The target was a phage-related protein from Xanthomonas.

Target sequence: MTHPFHSAYRALPDGGGVLNVGQTEIVINLPNLAVFVAAIGDVEAQRVHDDPQAPQHTHAVRPEVIEGSNWSRVTYVAERNTYAVTFLGVSWETSAPVAIAAAAEAKAYLETNQ

Starting binder sequence: PGYDLEGMTLAELLRLLEPAVRRYSRARRRAGNDEDDPEVRRAERELDRIFAAAMRRWRELQA

This is the structural model for those sequences.
């Protein structure tokens, strides 16, 4: 039996890396990885402390300007228990447990590789 | 507190990003997501400043 994933973040020789969030792979450098971790953590903390029945979400935004795009957004979607993410020119939606696990593993990577 | 961003390590700059993201998100929530609200714009400028410094440091380390 294969583990669902082994690590959310895999370093590349050029100093960047690949972030795995469910079935999505995202090429991402360390400053953007830190923003992603912070954004998920902020939205998760908000939805856990707010009424869980309310369709509550918080935008955490504004890392690197990607050419032709100025948008980064993390939204919790209560109806589906998912995170809808627009980040580094990529938009995807994944289950909340998968997004939280990826962020936690990425955070551990950042704390270990400083 | 790390106000001289040019003298900070990448690790220090990355640690500043989390509270900057939280301040921005809180400002947005208090302003009803009004991107033009002065508190939102102030928090955005600080977040962008820290992020730009982190990006510059990261790029320097790639050489």

All structures and binding outcomes described here were computed, and none was measured experimentally.

## Variant 1: Glu18→Met

Glu18, in the binder's first helix, lay against target Ala38 and formed a salt bridge with target Lys107. On a first assessment, Glu18→Met appeared to improve predicted binding, and the variant became the template, the design on which subsequent mutations were made. Met18 contacted both Ala34 and Ala38 of the target. Covering this nonpolar helical surface probably outweighed the loss of the salt bridge and of another between binder Arg22 and target Asp42.

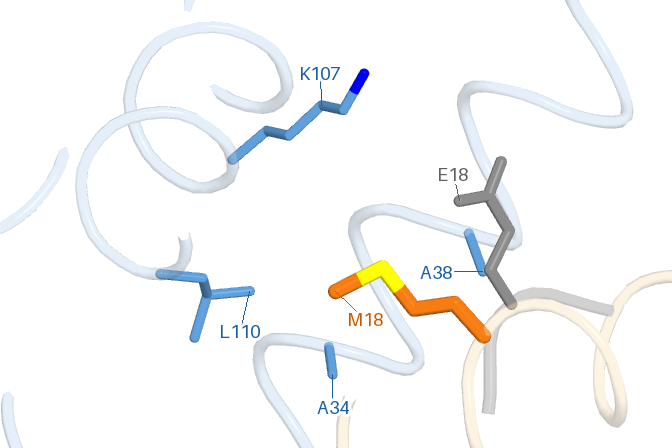
Glu18→Met beside target Ala34, Ala38, Lys107 and Leu110, with the old side chain in gray, the new one in orange and target residues in blue. Here and below, any dashes link polar atoms that lie close in one sampled model; the text goes by what most predictions agree on, which may be fewer bonds.

## Variant 2: Leu10→Glu

Binder Leu10, in helix 1, only grazed target Leu30. Leu10→Glu was expected to weaken the complex greatly and was discarded. Glu10 made the same marginal contact, so contacts did not explain the loss. A negative charge may have been costly in these nonpolar surroundings.

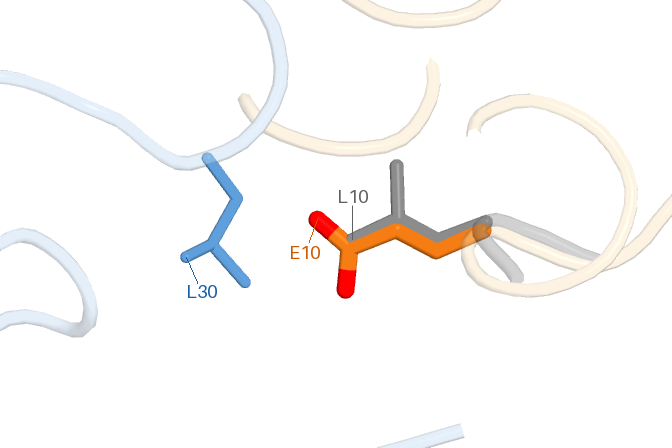
Leu10→Glu beside target Leu30.

## Variant 3: Phe51→Tyr

Phe51, in binder helix 2, rested on target Pro31, Asn32, Val35, Pro63 and Glu64. Compared with the template, Phe51→Tyr was judged equivalent in predicted binding and was not adopted. Tyr51 hydrogen-bonded to target Asn32 and still touched Val35, but lost the other three contacts. The polar gain may have offset the reduced packing.

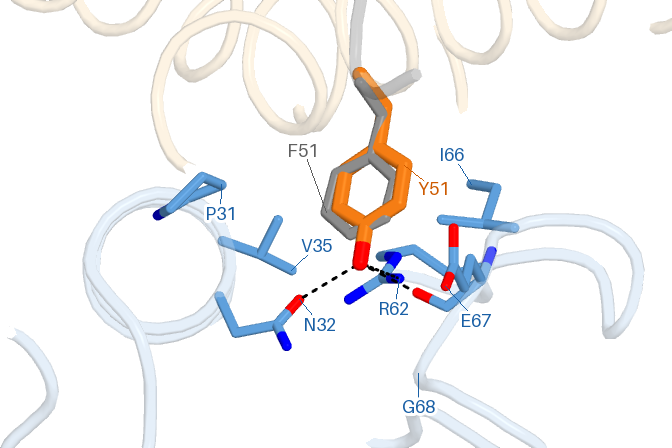
Phe51→Tyr with target Pro31, Asn32, Val35 and Ile66 among the surrounding residues.

## Variant 4: Ser25→Gln + Met55→Tyr

Binder Ser25, in helix 1, hydrogen-bonded to target Asp42 and His59, while Met55, in helix 2, lay on target Asn29 and Pro31. The pair appeared neutral for predicted binding, and the template was retained. Gln25 preserved both hydrogen bonds, and Tyr55 shifted to target Glu67 and Gly68, apparently exchanging one patch for another of similar value.

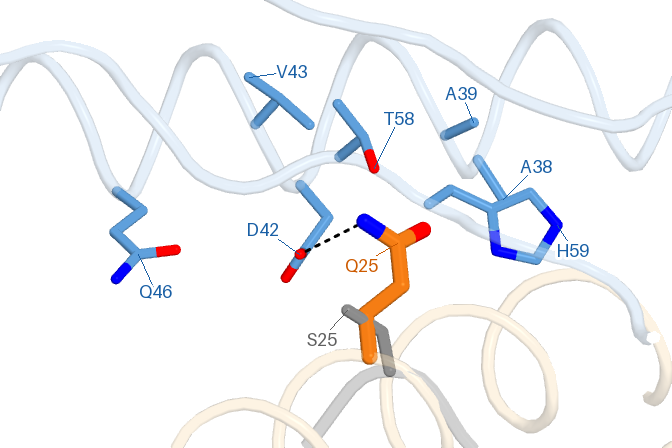
Ser25→Gln near target Asp42, Gln46 and His59.

## Variant 5: Glu44→Gly + Phe51→Tyr

In binder helix 2, Glu44 formed a salt bridge with target Arg62, and Phe51 covered the patch around target Pro31 and Val35. These mutations were expected to leave the strength of the complex essentially unchanged and were not kept. Gly44 hardly reached target Arg62, while Tyr51 again hydrogen-bonded to Asn32 and also touched Val35 and Val65. Because Tyr51 alone had been neutral, the salt bridge probably contributed little.

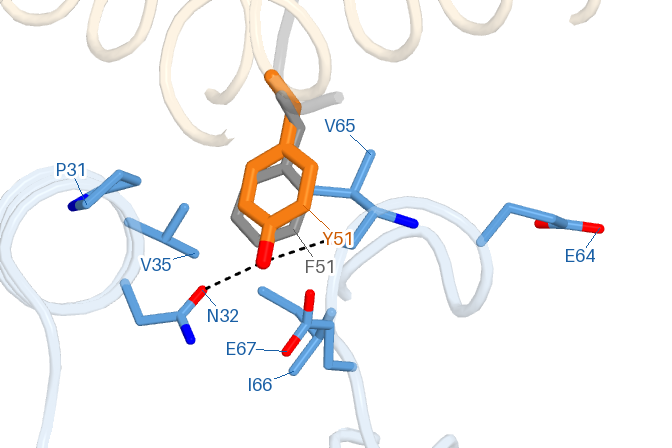
Phe51→Tyr near target Asn32, Val35, Glu64 and Val65.

## Variant 6: Ala11→Pro + Asp48→Asn

Binder Ala11, in helix 1, touched target Gln114, and Asp48, in helix 2, skimmed target Arg62. Predicted binding was judged comparable to that of the template, which remained in place. Pro11 kept the Gln114 contact, and Asn48 brushed target Glu64 and Val65. Proline was probably tolerated because it sat near the start of the helix.

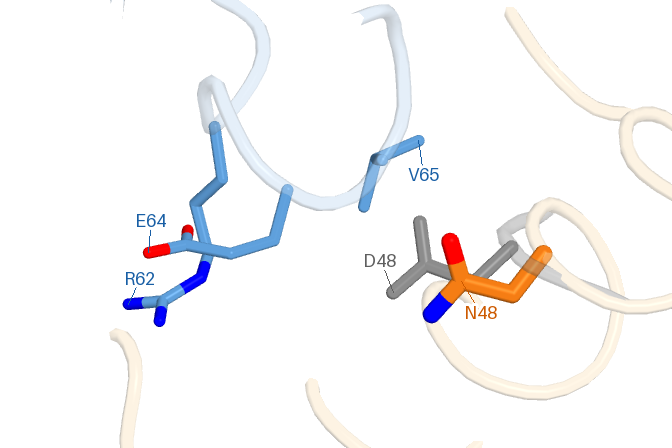
Asp48→Asn beside target Arg62, Glu64 and Val65.

## Variant 7: Ser25→Gly + Gln62→Arg

Binder Ser25 hydrogen-bonded to target Asp42 and His59, whereas Gln62, at the end of helix 2, only skirted target Asp14, Gly15 and Gly16. Together the mutations appeared to help predicted binding, and both entered the template. Gly25 gave up the side-chain hydrogen bonds, but binder Val21 gained a backbone hydrogen bond to target His59, perhaps because glycine allowed a closer approach. The new binder Arg62 made only slight contact with target Asp14, although their charges were complementary. The two contributions could not be separated.

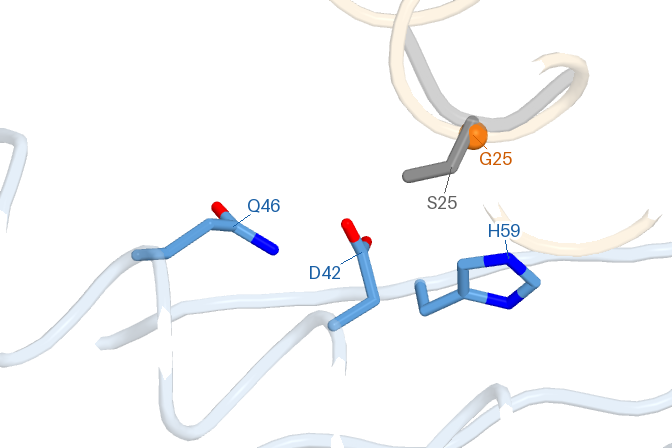
Ser25→Gly near target Asp42, Gln46 and His59.

## Variant 8: Leu17→Asn + Arg59→Lys

Binder Leu17, in helix 1, sat against target Pro31, while Arg59, in helix 2, had no consistent target contact. The pair was expected to weaken the complex severely and was rejected. No reliable bound arrangement emerged. Placing a polar amide at a hydrophobic contact was a likelier cause than the conservative lysine substitution, though neither was tested alone.

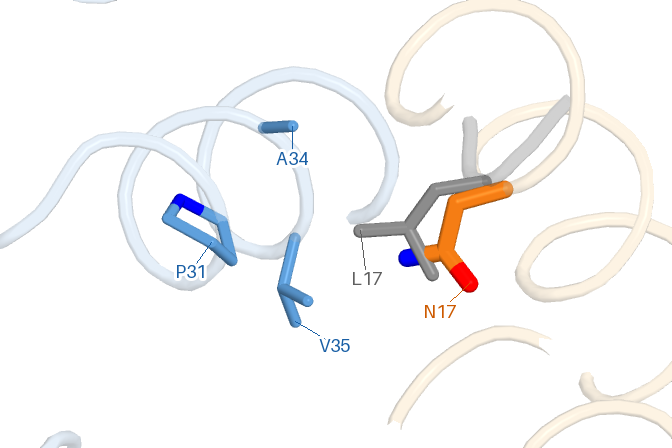
Leu17→Asn, overlaid on the template's pose, near target Pro31, Ala34 and Val35.

## Variant 9: Ala11→Lys

Binder Ala11 contacted Gln114, the last residue of the target chain. Ala11→Lys was judged level with the template in predicted binding and was not carried forward. Lys11 retained that contact and added a hydrogen bond to the backbone of target Glu111. Such a bond at the rim probably gained little over hydrogen bonding to water.

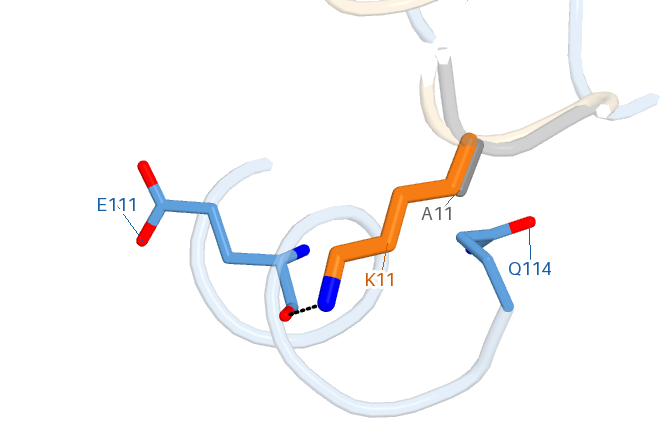
Ala11→Lys beside target Glu111 and Gln114.

## Variant 10: Arg22→Asp + Trp58→Ser

Binder Arg22, in helix 1, lay along target Ala38 and Asp42. Trp58, in helix 2, covered target Gly15, Asn29, Leu30 and Pro31 and hydrogen-bonded to the Gly15 backbone. The mutations appeared to harm predicted binding greatly and were dropped. The binder could not be placed with confidence. Serine could not cover the surface buried by the indole, and Asp22 would have faced the like charge of target Asp42, so either might have been responsible.

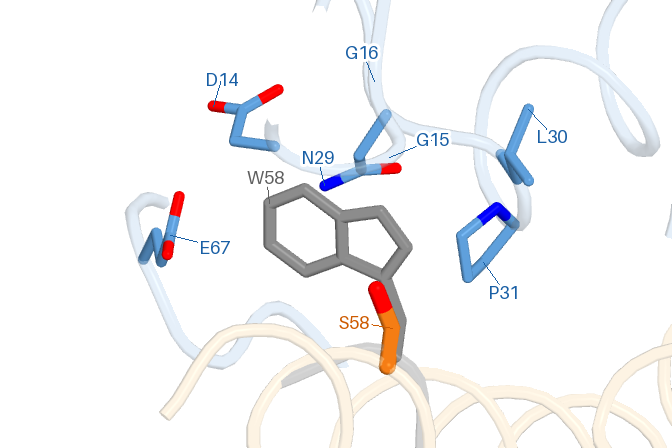
Trp58→Ser, overlaid on the template's pose, near target Gly15, Asn29, Leu30 and Pro31.

## Variant 11: Leu14→Arg + Phe51→Leu

Binder Leu14, in helix 1, contacted target Leu30 and Pro31, and Phe51 spanned target Pro31, Asn32, Val35, Pro63 and Glu64. A much weaker complex was expected for this variant, so the template stood. No dependable pose was obtained. Arg14 would have brought a charge into a hydrophobic patch while Leu51 reduced its coverage, and both may have contributed.

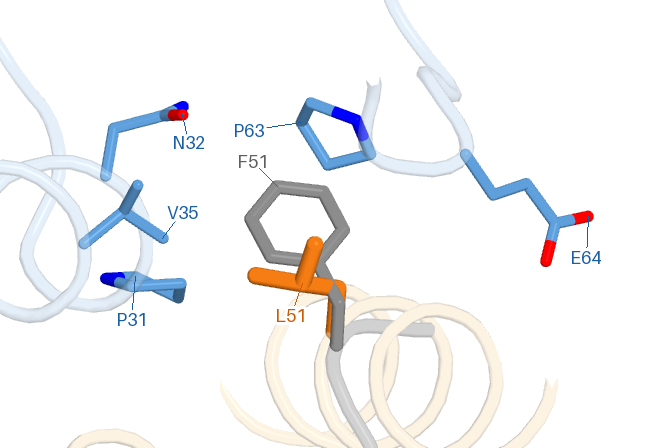
Phe51→Leu, overlaid on the template's pose, near target Pro31, Asn32, Val35, Pro63 and Glu64.

## Variant 12: Leu17→Trp + Trp58→Val

Binder Leu17 and Trp58 both touched target Pro31, with Trp58 also reaching Gly15, Asn29 and Leu30. Predicted binding was judged far poorer than the template's, and the variant was set aside. Its placement on the target was uncertain. Tryptophan may have crowded position 17, while valine lacked both the indole's surface and its hydrogen-bond donor.

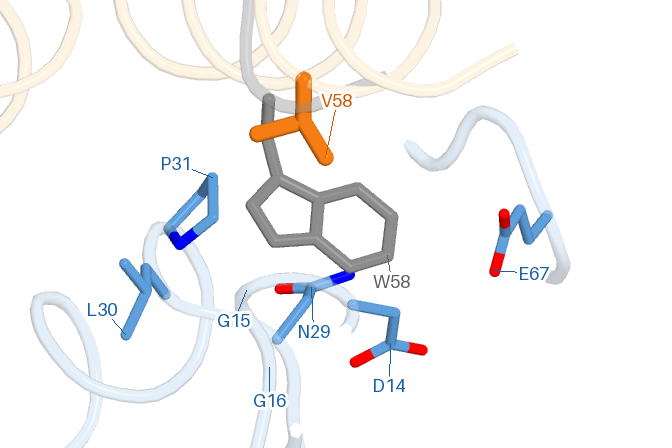
Trp58→Val, overlaid on the template's pose, near target Gly15, Asn29, Leu30 and Pro31.

## Variant 13: Leu14→Met + Glu35→Trp

Binder Leu14 lay on target Leu30 and Pro31, and Glu35, in the loop between the helices, formed a salt bridge with target Arg62. The pair appeared to reduce predicted binding sharply and was not retained. Met14 left Pro31 and contacted target Leu30, Ala34 and Leu110, while Trp35 leaned on target Arg62 and Trp71. Binder Glu44 also came close to target Glu64. That repulsion, the lost Pro31 contact or the lost salt bridge may have outweighed the new packing.

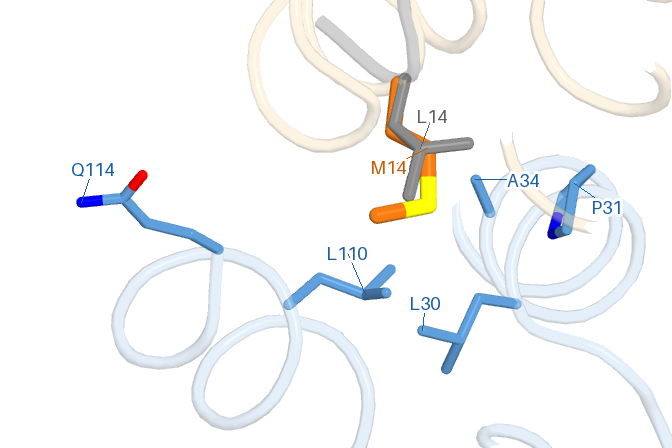
Leu14→Met near target Leu30, Pro31, Ala34 and Leu110.

## Variant 14: Arg22→His + Glu35→Val

Binder Arg22 contacted target Ala38 and Asp42, and Glu35 paired with target Arg62. These mutations were expected to leave the complex about as strong as before and were not adopted. His22 only grazed target Asp42, Val35 of the binder made no lasting contact, and binder Arg28 gained a hydrogen bond to the target Ala60 backbone. Neither original side chain seemed essential, making the lost salt bridge an unlikely sole explanation for variant 13.

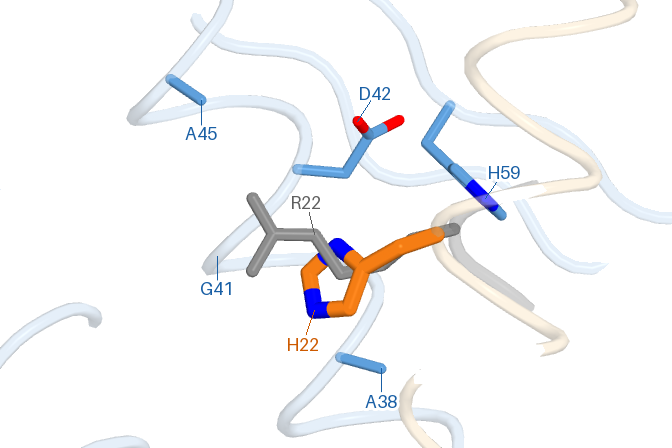
Arg22→His near target Ala38, Asp42 and His59.

## Variant 15: Leu10→Gln + Leu17→Met

Binder Leu10 lightly touched target Leu30 and Gln114, and Leu17 rested on target Pro31. The variant was judged similar to the template in predicted binding and was not kept. Gln10 brushed target Leu30 and Pro31, and Met17 maintained the Pro31 contact, probably because it resembled leucine in size and hydrophobicity. Tolerance of neutral Gln10 supported charge as the problem with Glu10.

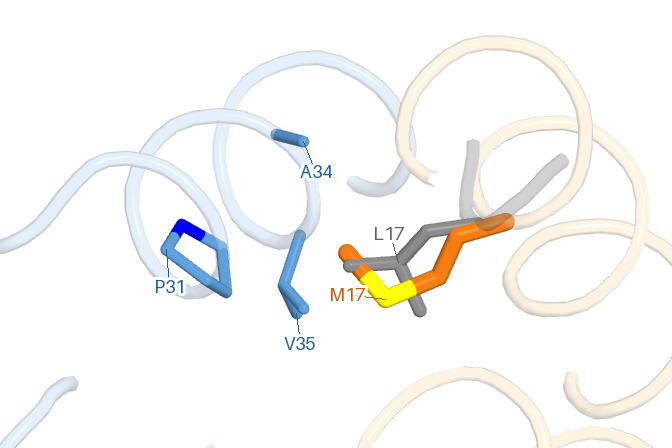
Leu17→Met beside target Pro31, Ala34 and Val35.

## Variant 16: Leu17→Phe + Arg29→Trp

In binder helix 1, Leu17 contacted target Pro31, while Arg29 formed a salt bridge with target Asp42 and lay against Gln46. The pair appeared strongly detrimental to predicted binding and was discarded. No trustworthy pose resulted. As with Trp17, a rigid ring may have fitted poorly at Pro31, but Trp29 would also have removed a salt bridge, leaving the cause unresolved.

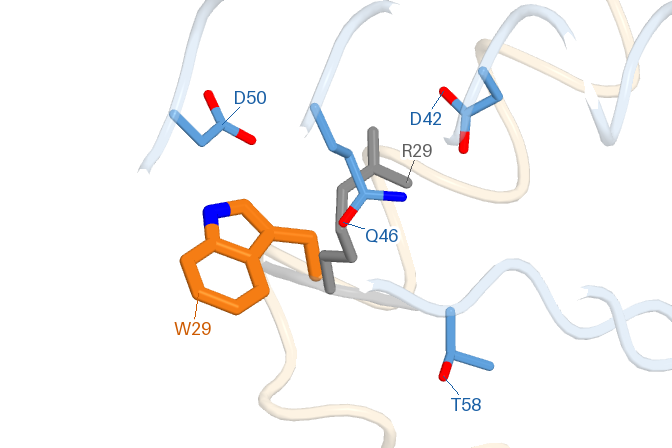
Arg29→Trp, overlaid on the template's pose, near target Asp42, Gln46, Asp50 and Thr58.

## Variant 17: Asp48→Lys + Phe51→Tyr

In binder helix 2, Asp48 made marginal contact with target Arg62, and Phe51 lay across target Pro31, Asn32, Val35, Pro63 and Glu64. The pair was expected to strengthen the complex and became the template. Lys48 and the neighbouring Leu47 both contacted target Val65. Tyr51 touched target Asn32, Val35, Ile66 and Glu67, hydrogen-bonding to Asn32 and the Glu67 backbone. Tyr51 had been neutral on an earlier template, so the gain may have depended on lysine's long, positively charged side chain beside this acidic loop, although Lys48 was never tested alone.

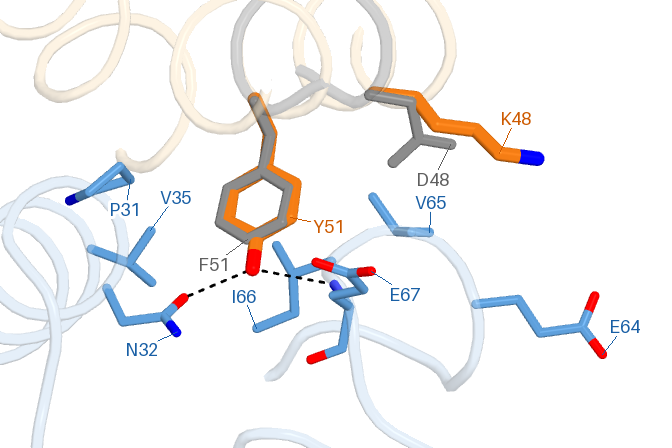
Asp48→Lys + Phe51→Tyr near target Asn32, Val35, Glu64, Val65, Ile66 and Glu67.

## Resulting design

Variant 17 was the best overall, carrying Glu18→Met + Ser25→Gly + Asp48→Lys + Phe51→Tyr + Gln62→Arg. Its predicted binding far exceeded that of the starting binder, and its interface was modelled with confidence.

Final binder sequence: PGYDLEGMTLAELLRLLMPAVRRYGRARRRAGNDEDDPEVRRAERELKRIYAAAMRRWRELRA

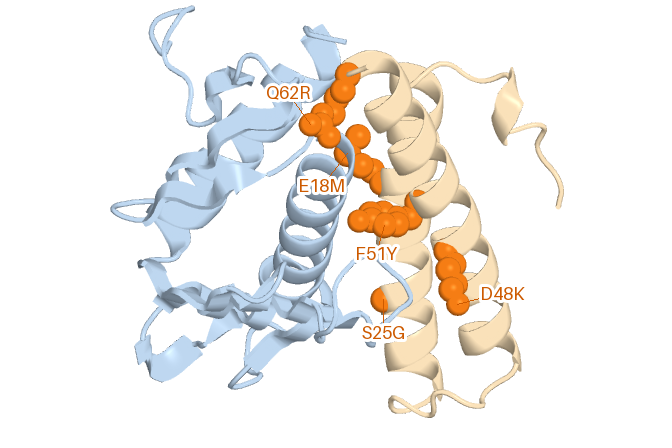
The final complex, with the target in pale blue, the binder in pale orange and side chains differing from the start as orange spheres.

## Preferences of the target

The predictions favored hydrophobic coverage of the target helix from Leu30 to Ala38. The binder supplied this through Leu14, leucine or methionine at 17, Met18, Val21 and an aromatic residue at 51. Trp58 covered target Pro31 and hydrogen-bonded to the Gly15 backbone. Around this core, the favored combinations were Gly25 near target His59 with binder Arg62 near target Asp14, and Lys48 with Tyr51 against the target loop from Glu64 to Glu67. Binder Arg29 retained its salt bridge to target Asp42, whereas those made by Glu18, Glu35 and Glu44 appeared dispensable, and position 11 accepted varied side chains.

The clearest change to avoid was a negative charge at binder position 10. The predictions also disfavored variants that replaced Leu14, put asparagine or an aromatic ring at 17, introduced Asp22, Trp29 or Trp35, or shrank residue 51 or 58. Each of these came with a second mutation, so its individual cost remained an inference.